User: How can a nanobody grip a site where exposed nonpolar side chains lie among charged residues and loop backbone? The target is a DUF3870 domain-containing protein from Bacillota.

Target: MNTVFIAGHAKLPSGMAAKSIYETLTITAEIDKKYGVIVTAGCTLATDHGKQFVQTILKGHSLQDGIQFPLDHIKRHYLGKAGNALASALMDLFKQYEQYQKSAYVQEECGVISAPSSRMNR

Starting nanobody: QLQLVESGGGLVQAGGSMRLSCAASGSYDDYRSGWHRQAPGKQRELVAAIYEEVTYYDDSVKGRFTISRDNTKNTVYLQMNSLKVEDTAVYYCARIVLDGEPEKYWGQGTQVTVSS

Co-folded model of the target and the binder:
């Protein structure tokens, strides 16, 4: 498979103000391995508008460029606690992507070292 | 097989404006376009990108550069205003095609020189 699925999570406060009740807000992304491009994205927001917003800002974005651009869009267009939770979930997703890249890089280094890249015949 | 051809580069005085164009020879419905630049002795850096209506700009060019696309001409533009000597570089357009397995294509580059 040429993609990986990565998720990021954050707490979304819900319920009455005198009682701290949280739901988990999750952003999911299918990410191209070669270029880090988000090919699909979703979230656990209840509304179709919120789900479409997440897909609109994330699809086509390359995680190799960082996440500041999508974070800026969330802050401008999705105010309040839900917007803060989306931003936090995206930051968590990016952290998981960075961990994935570190694991993939180590795997390639081990494979390159053990592979006949000796055909470079130095 | 997608070919990208940049045009519009050249010499401009600081404070001036210039528009780069990137025409594609192939037709794809789902792609991300970007402009990169490489100054002498430096690594190539992403300057601006666009996917559908969503844009990205590096902080060094935000507010001065605008990326846009015209699907009827299969062309992506970079409008560069308030140019600085630091913007001097070879500018490359790139496109990641998302139809099927993603593939990245590069143009050959166009020189932009900003004189003081």
């Amino acid at each position: 498979m040429n993609t990986v699925f990565i998720a990021g999570h954050a707490k979304l406060p819900s319920g009455m103000a005198a009682k701290s009740i949280y739901e988990t807000l999750t952003i999911t992304a299918e990410i191209d391995k070669k270029y880090g491009v988000i090919v699909t994205a979703g979230c656990t927001l209840a509304t179709d508008h919120g789900k479409q917003f997440v897909q609109t800002i994330l699809k086509g974005h390359s995680l190799q460029d960082g996440i500041q651009f999508p974070l800026d869009h969330i802050k401008r267009h999705y105010l309040g606690k839900a917007g803060n939770a989306l931003a936090s979930a995206l930051m968590d997703l990016f952290k998981q992507y960075e961990q994935y890249q570190k694991s993939a890089y180590v795997q390639e280094e081990c494979g390159v070292i053990s592979a006949p890249s000796s055909r470079m015949n130095r | 097989q997608l070919q990208l051809v940049e045009s519009g580069g050249g010499l401009v005085q600081a404070g001036g404006s210039m528009r780069l164009s990137c025409a594609a020879s192939g037709s794809y419905d789902d792609y991300r376009s970007g402009w990169h630049r490489q100054a002498p002795g430096k690594q190539r850096e992403l300057v601006a990108a666009i996917y559908e209506e969503v844009t990205y700009y590096d902080d060094s060019v935000k507010g001065r550069f605008t990326i846009s696309r015209d699907n009827t001409k299969n062309t992506v533009y970079l409008q560069m205003n308030s140019l600085k000597v630091e913007d001097t570089a070879v500018y490359y357009c790139a496109r990641i095609v998302l139809d099927g397995e993603p593939e990245k294509y590069w143009g050959q580059g166009t020189q932009v020189t900003v004189s003081s």

Model: It has to cover the nonpolar surface while leaving polar groups access to partners or water. All structures and outcomes here are computed predictions, untested by experiment. Numbering is sequential along each chain, and substitutions always refer to the binder.

User: The first trial is V54R in CDR2, where valine rests against T56 on a target helix. What happens?

Model: It ranks far lower, with no reliable binding pose, so the starting design stays. A long, charged side chain may fit poorly against this helix.

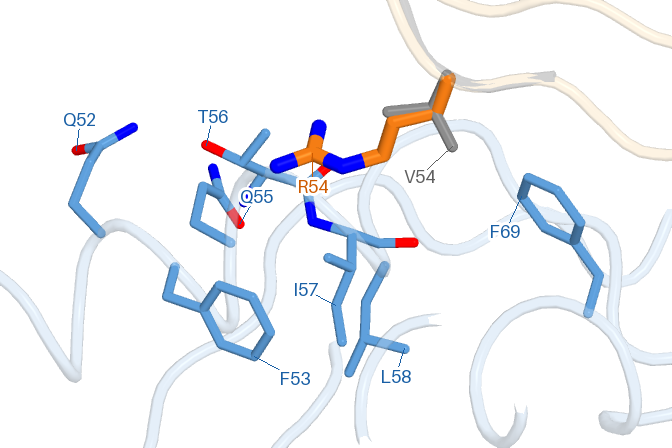
V54R overlaid on the earlier pose near target T56 and F69, with the old side chain gray, the new one orange and target residues blue. Only one of the repeated predictions is pictured each time, with dashes for its possible hydrogen bonds; the text counts only contacts that most of the models share.

User: What about R32Y/T55Y?

Model: Binder R32, in CDR1, hydrogen-bonds to the target's G60 backbone and forms a salt bridge with its D65, while binder T55 grazes target F69. The pair is predicted to be harmful and is dropped. The pose is uncertain, and neither substitution can be blamed alone.

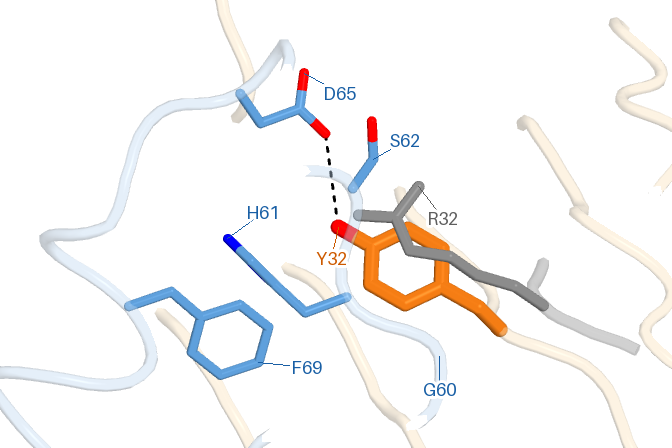
R32Y near target G60, H61 and D65.

User: In CDR3, P102 lies against target D32 and Y35. How does P102V fare?

Model: It ranks higher and becomes the best design so far. Valine contacts target D32 and V37, so its branched nonpolar side chain may suit these strands better.

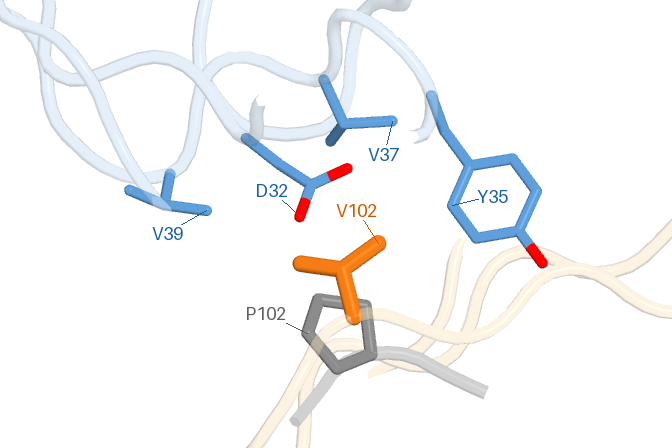
P102V beside target D32, Y35 and V37.

User: And adding Y56S/Y57D in CDR2?

Model: Binder Y56 touches target F69 and H73 and hydrogen-bonds to the target's I57 backbone; binder Y57 only brushes F69. The pair is predicted to be helpful and is carried forward. Serine still touches target F69, aspartate remains peripheral, and binder A49 now reaches F69 too. Less bulk may let this face settle against the helix, though the trial cannot separate the substitutions.

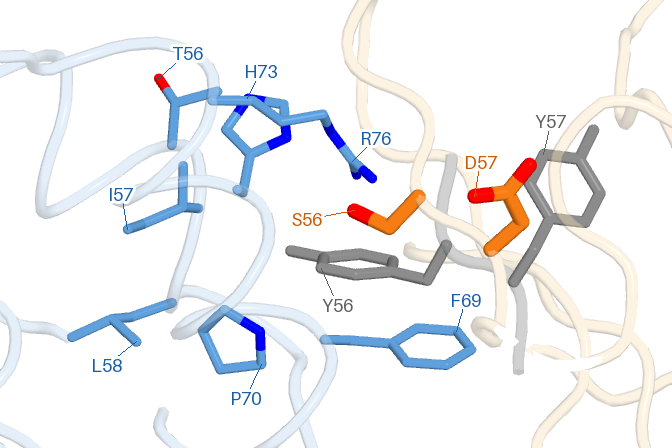
Y56S/Y57D near target I57, F69 and H73.

User: I96 in CDR3 contacts target V37. What does I96L do?

Model: A weaker binder is expected, so isoleucine stays. Leucine touches target Y35 and V37, but binder L98 loses target G60. Moving the side chain's branch point may disturb the neighboring packing.

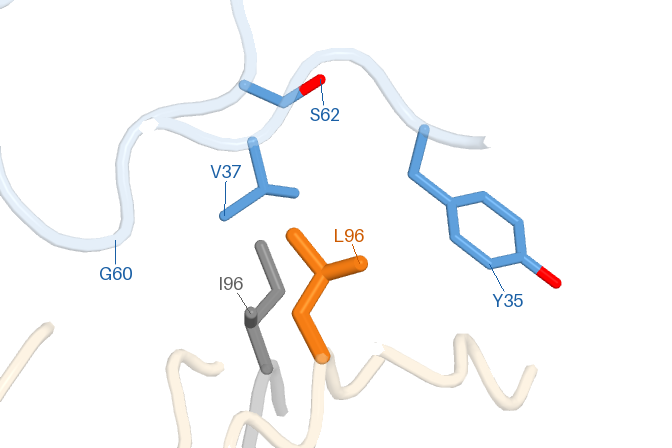
I96L beside target Y35, V37 and G60.

User: A49 in CDR2 touches target F69, and V102 meets target D32, Y35 and V37. How about A49E/V102Y?

Model: That ranks lower and is set aside. Glutamate adds a hydrogen bond to target H61 and tyrosine reaches target V39, but binder D30 loses its salt bridge to target K59, and binder L98 leaves target K59 and G60. Those losses may outweigh the gains, with either substitution responsible.

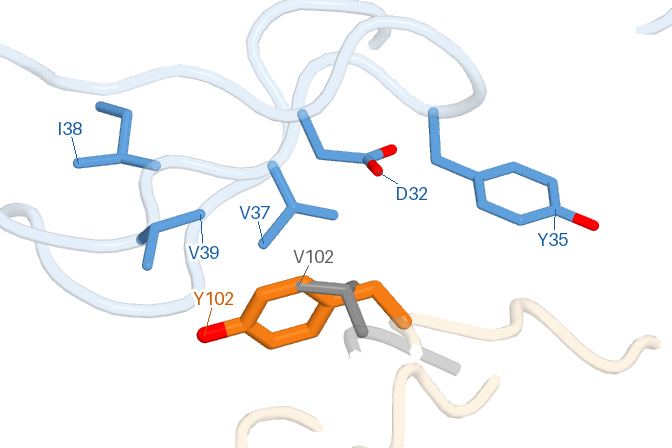
V102Y among target D32, V37 and V39.

User: What if L98, lying against target K59 and G60, is changed by L98S?

Model: The substitution is predicted to be harmful. Serine makes no lasting contact, and the salt bridge from binder D30 disappears, although binder Y31 now meets that target loop. Leucine stays, its nonpolar bulk probably helping to seat the binder.

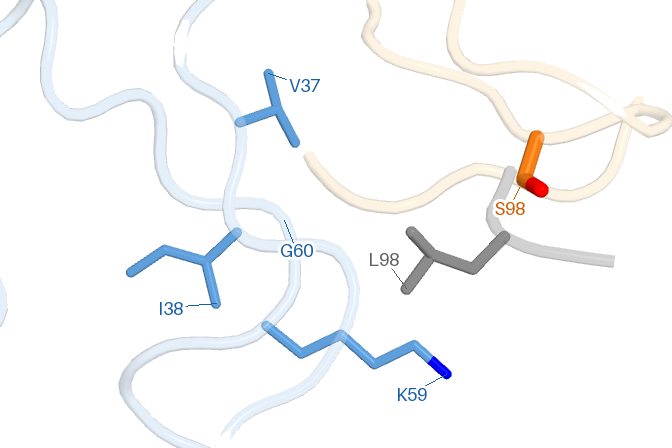
L98S near target K59 and G60.

User: E101 in CDR3 only skims target N2. Does E101T matter?

Model: It is predicted to be harmless, with no gain, so glutamate remains. Threonine skims the same residue, suggesting that little depends on this side chain.

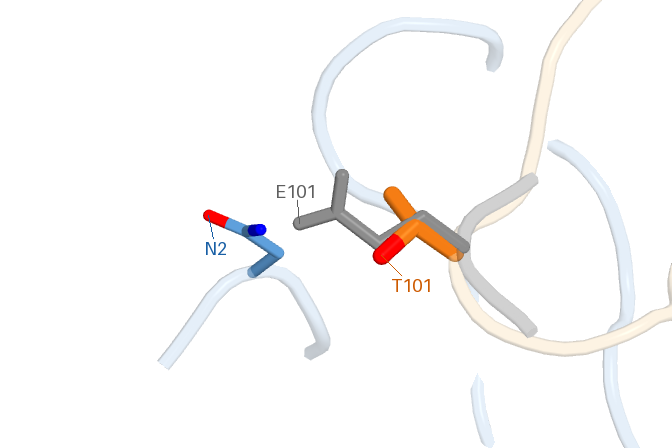
E101T beside target N2.

User: In the best design so far, R32 touches target G60 and H61 and hydrogen-bonds to the target's K59 backbone. What about R32S?

Model: This is expected to be a stronger binder, and it is kept. Serine sits against target G60 and hydrogen-bonds to its backbone. Glycine leaves the backbone accessible, which may favor a short polar partner over a long, flexible one.

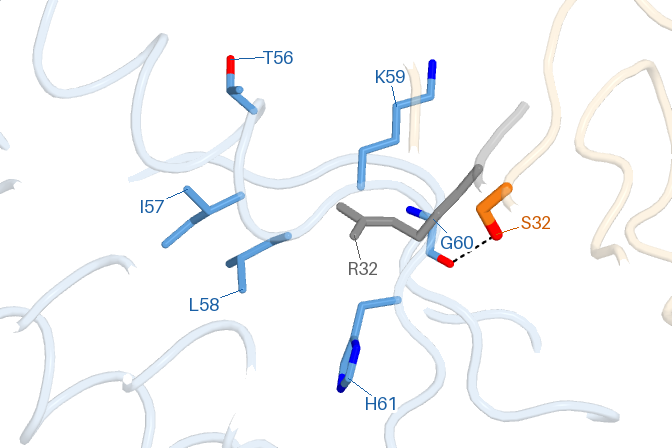
R32S near target K59, G60 and H61.

User: And S32P, replacing that serine against target G60?

Model: It ranks far lower and cannot be placed with confidence, so serine stays. Proline has neither a hydroxyl nor a backbone NH, so it probably forfeits the hydrogen bond and may distort CDR1.

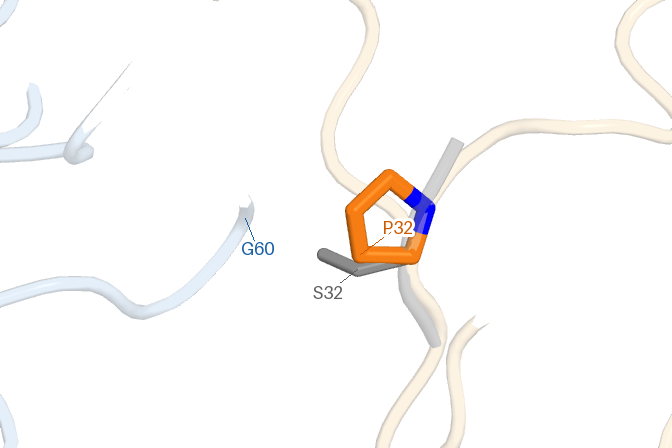
S32P overlaid on the earlier pose beside target G60.

User: D57 makes glancing contact with target F69 and D72. What does the reversal D57Y do?

Model: The ranking hardly moves, and aspartate is retained. Tyrosine is just as peripheral, which suggests that Y56S supplied the earlier gain from Y56S/Y57D.

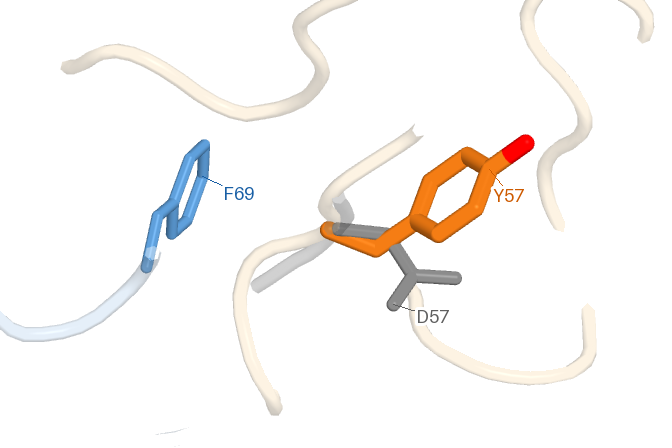
D57Y near target F69.

User: How does A49M change things where alanine meets target F69?

Model: It is predicted to be harmless but is not adopted. Methionine reaches target H61 as well as F69, so there seems to be spare room, with no reward for filling it.

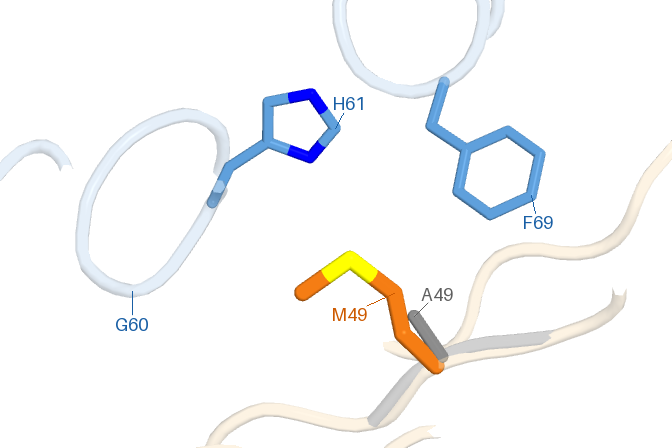
A49M beside target H61 and F69.

User: What about D57H, where aspartate brushes target F69 and D72?

Model: It ranks about level with the best design so far, which stands. Histidine touches the same residues just as lightly, consistent with a tolerant position at the rim.

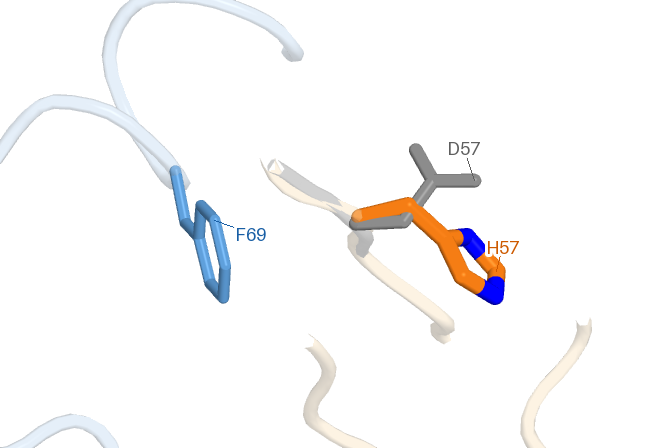
D57H near target F69.

User: D30 in CDR1 forms a salt bridge with target K59. What follows from D30S?

Model: Binding is expected to weaken, so aspartate stays. Serine finds no steady partner. Binder Y31 gains contact with target K59 and G60, and binder K62 pairs with target D72, but these apparently do not make up for the lost charge pair.

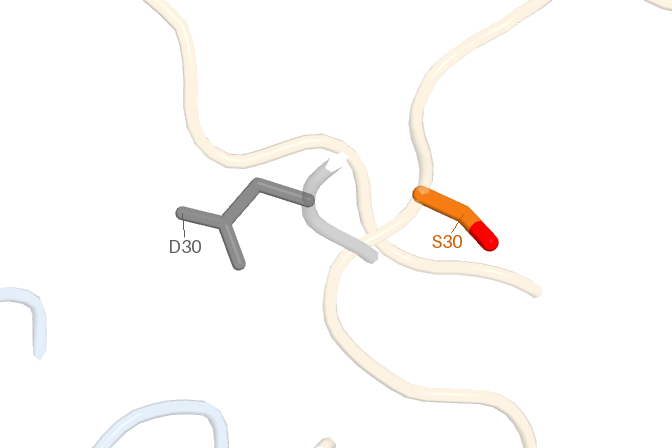
D30S with the old binder overlaid on the new pose and no target residue close enough to draw.

User: And A49L, at the alanine touching target F69?

Model: No real change is predicted, and alanine remains. Like methionine, leucine contacts target H61 and F69, again suggesting that extra nonpolar bulk is merely tolerated.

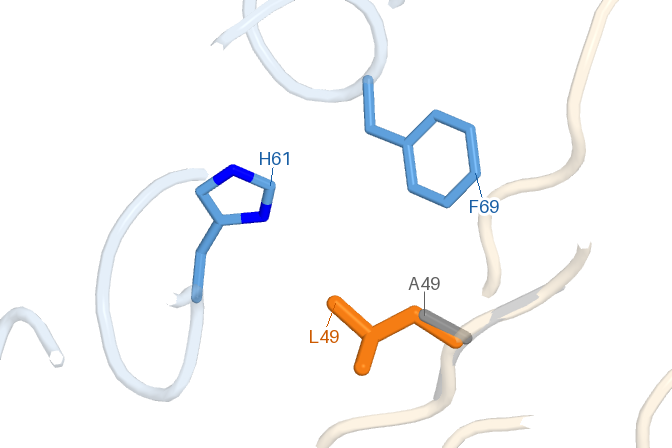
A49L beside target H61 and F69.

User: D58 in CDR2 also rests on target F69. How does D58Y rank?

Model: Lower, so it is not kept. Tyrosine touches the same ring, and the contacts do not explain the drop.

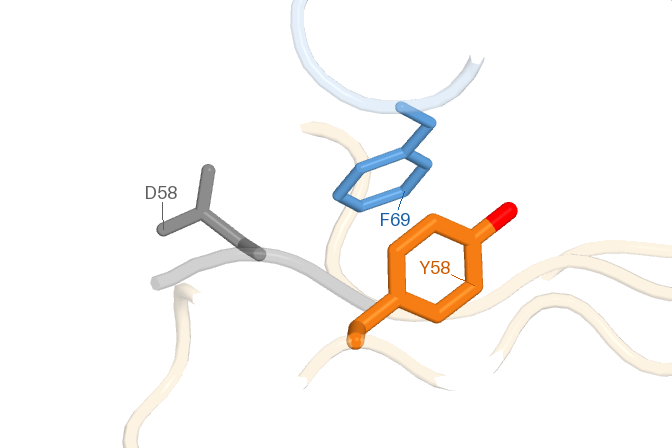
D58Y near target F69, with the old binder overlaid on the new pose.

User: I96 still contacts target V37. What does I96L do now that the binder carries S32?

Model: It is predicted to be very harmful, leaving no dependable pose, and isoleucine stays. Leucine has ranked lower in both backgrounds, so shape seems to matter here beyond nonpolar character.

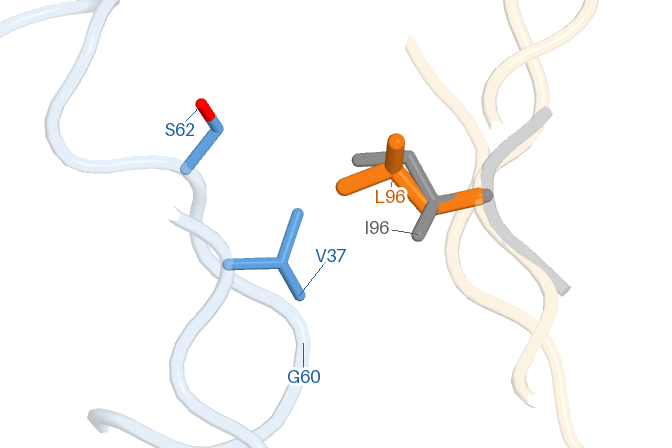
I96L overlaid on the earlier pose near target V37, G60 and S62.

User: S32 hydrogen-bonds to target G60, while E52 in CDR2 has no stable target contact. What about S32R/E52G?

Model: The pair ranks lower and is dropped. Arginine hydrogen-bonds to the target's G60 backbone and H61, while glycine makes no steady contact. This fits the earlier preference for serine, although glycine could also loosen CDR2.

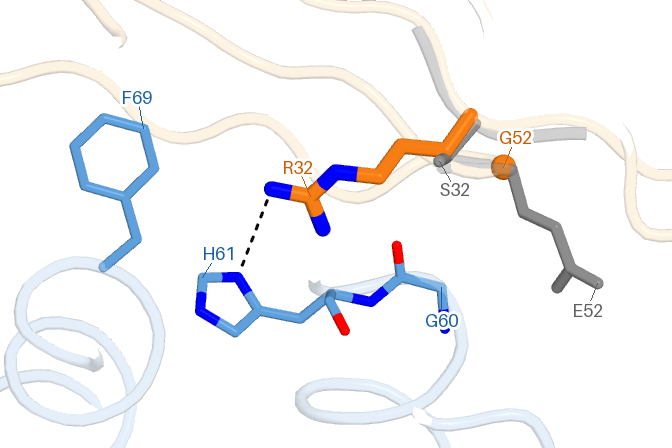
S32R/E52G near target G60, H61 and F69.

User: Y51 in CDR2 lies against target K59, and S56 touches target F69 and hydrogen-bonds to target H73. How does Y51D/S56T fare?

Model: A much weaker binder is expected, with no trustworthy pose, so neither is kept. Aspartate may sacrifice aromatic packing along the lysine, or threonine's extra methyl may crowd the helix; the trial cannot tell which.

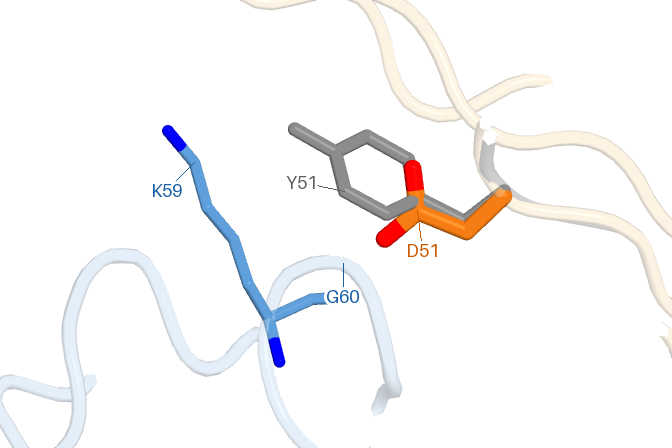
Y51D overlaid on the earlier pose near target K59 and G60.

User: Which design is best overall?

Model: The one carrying R32S/Y56S/Y57D/P102V. It ranks far higher than the start and has a confidently predicted interface.

Its sequence: QLQLVESGGGLVQAGGSMRLSCAASGSYDDYSSGWHRQAPGKQRELVAAIYEEVTSDDDSVKGRFTISRDNTKNTVYLQMNSLKVEDTAVYYCARIVLDGEVEKYWGQGTQVTVSS

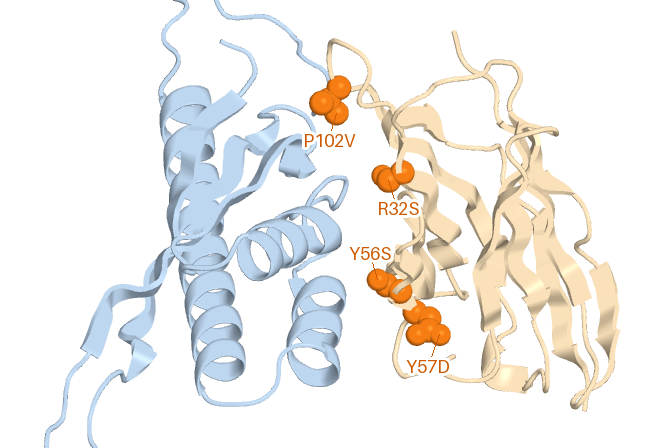
The final complex, with the target pale blue, the binder pale orange and side chains that differ from the start as orange spheres.

User: What does this target want from a binder?

Model: At the target's K59 and G60 loop, the predictions favor an acidic binder D30 to pair with the lysine, a small S32 to hydrogen-bond to the backbone, and bulk from L98 and possibly Y51. At target V37, they favor the beta-branched, nonpolar binder residues I96 and V102, with E103 and K104 covering target Y35. Against the helix bearing target F69 and H73, they favor a compact binder V54 and probably a small, polar S56.

Binder positions 57 and 101 tolerate the alternatives tried, and 49 accepts larger nonpolar side chains without gain. The predictions argue against proline or arginine at 32, arginine at 54, leucine at 96, tyrosine at 58, and serine at 30 or 98. Overall, they favor side chains of fitting size and shape over those that simply touch more of the target.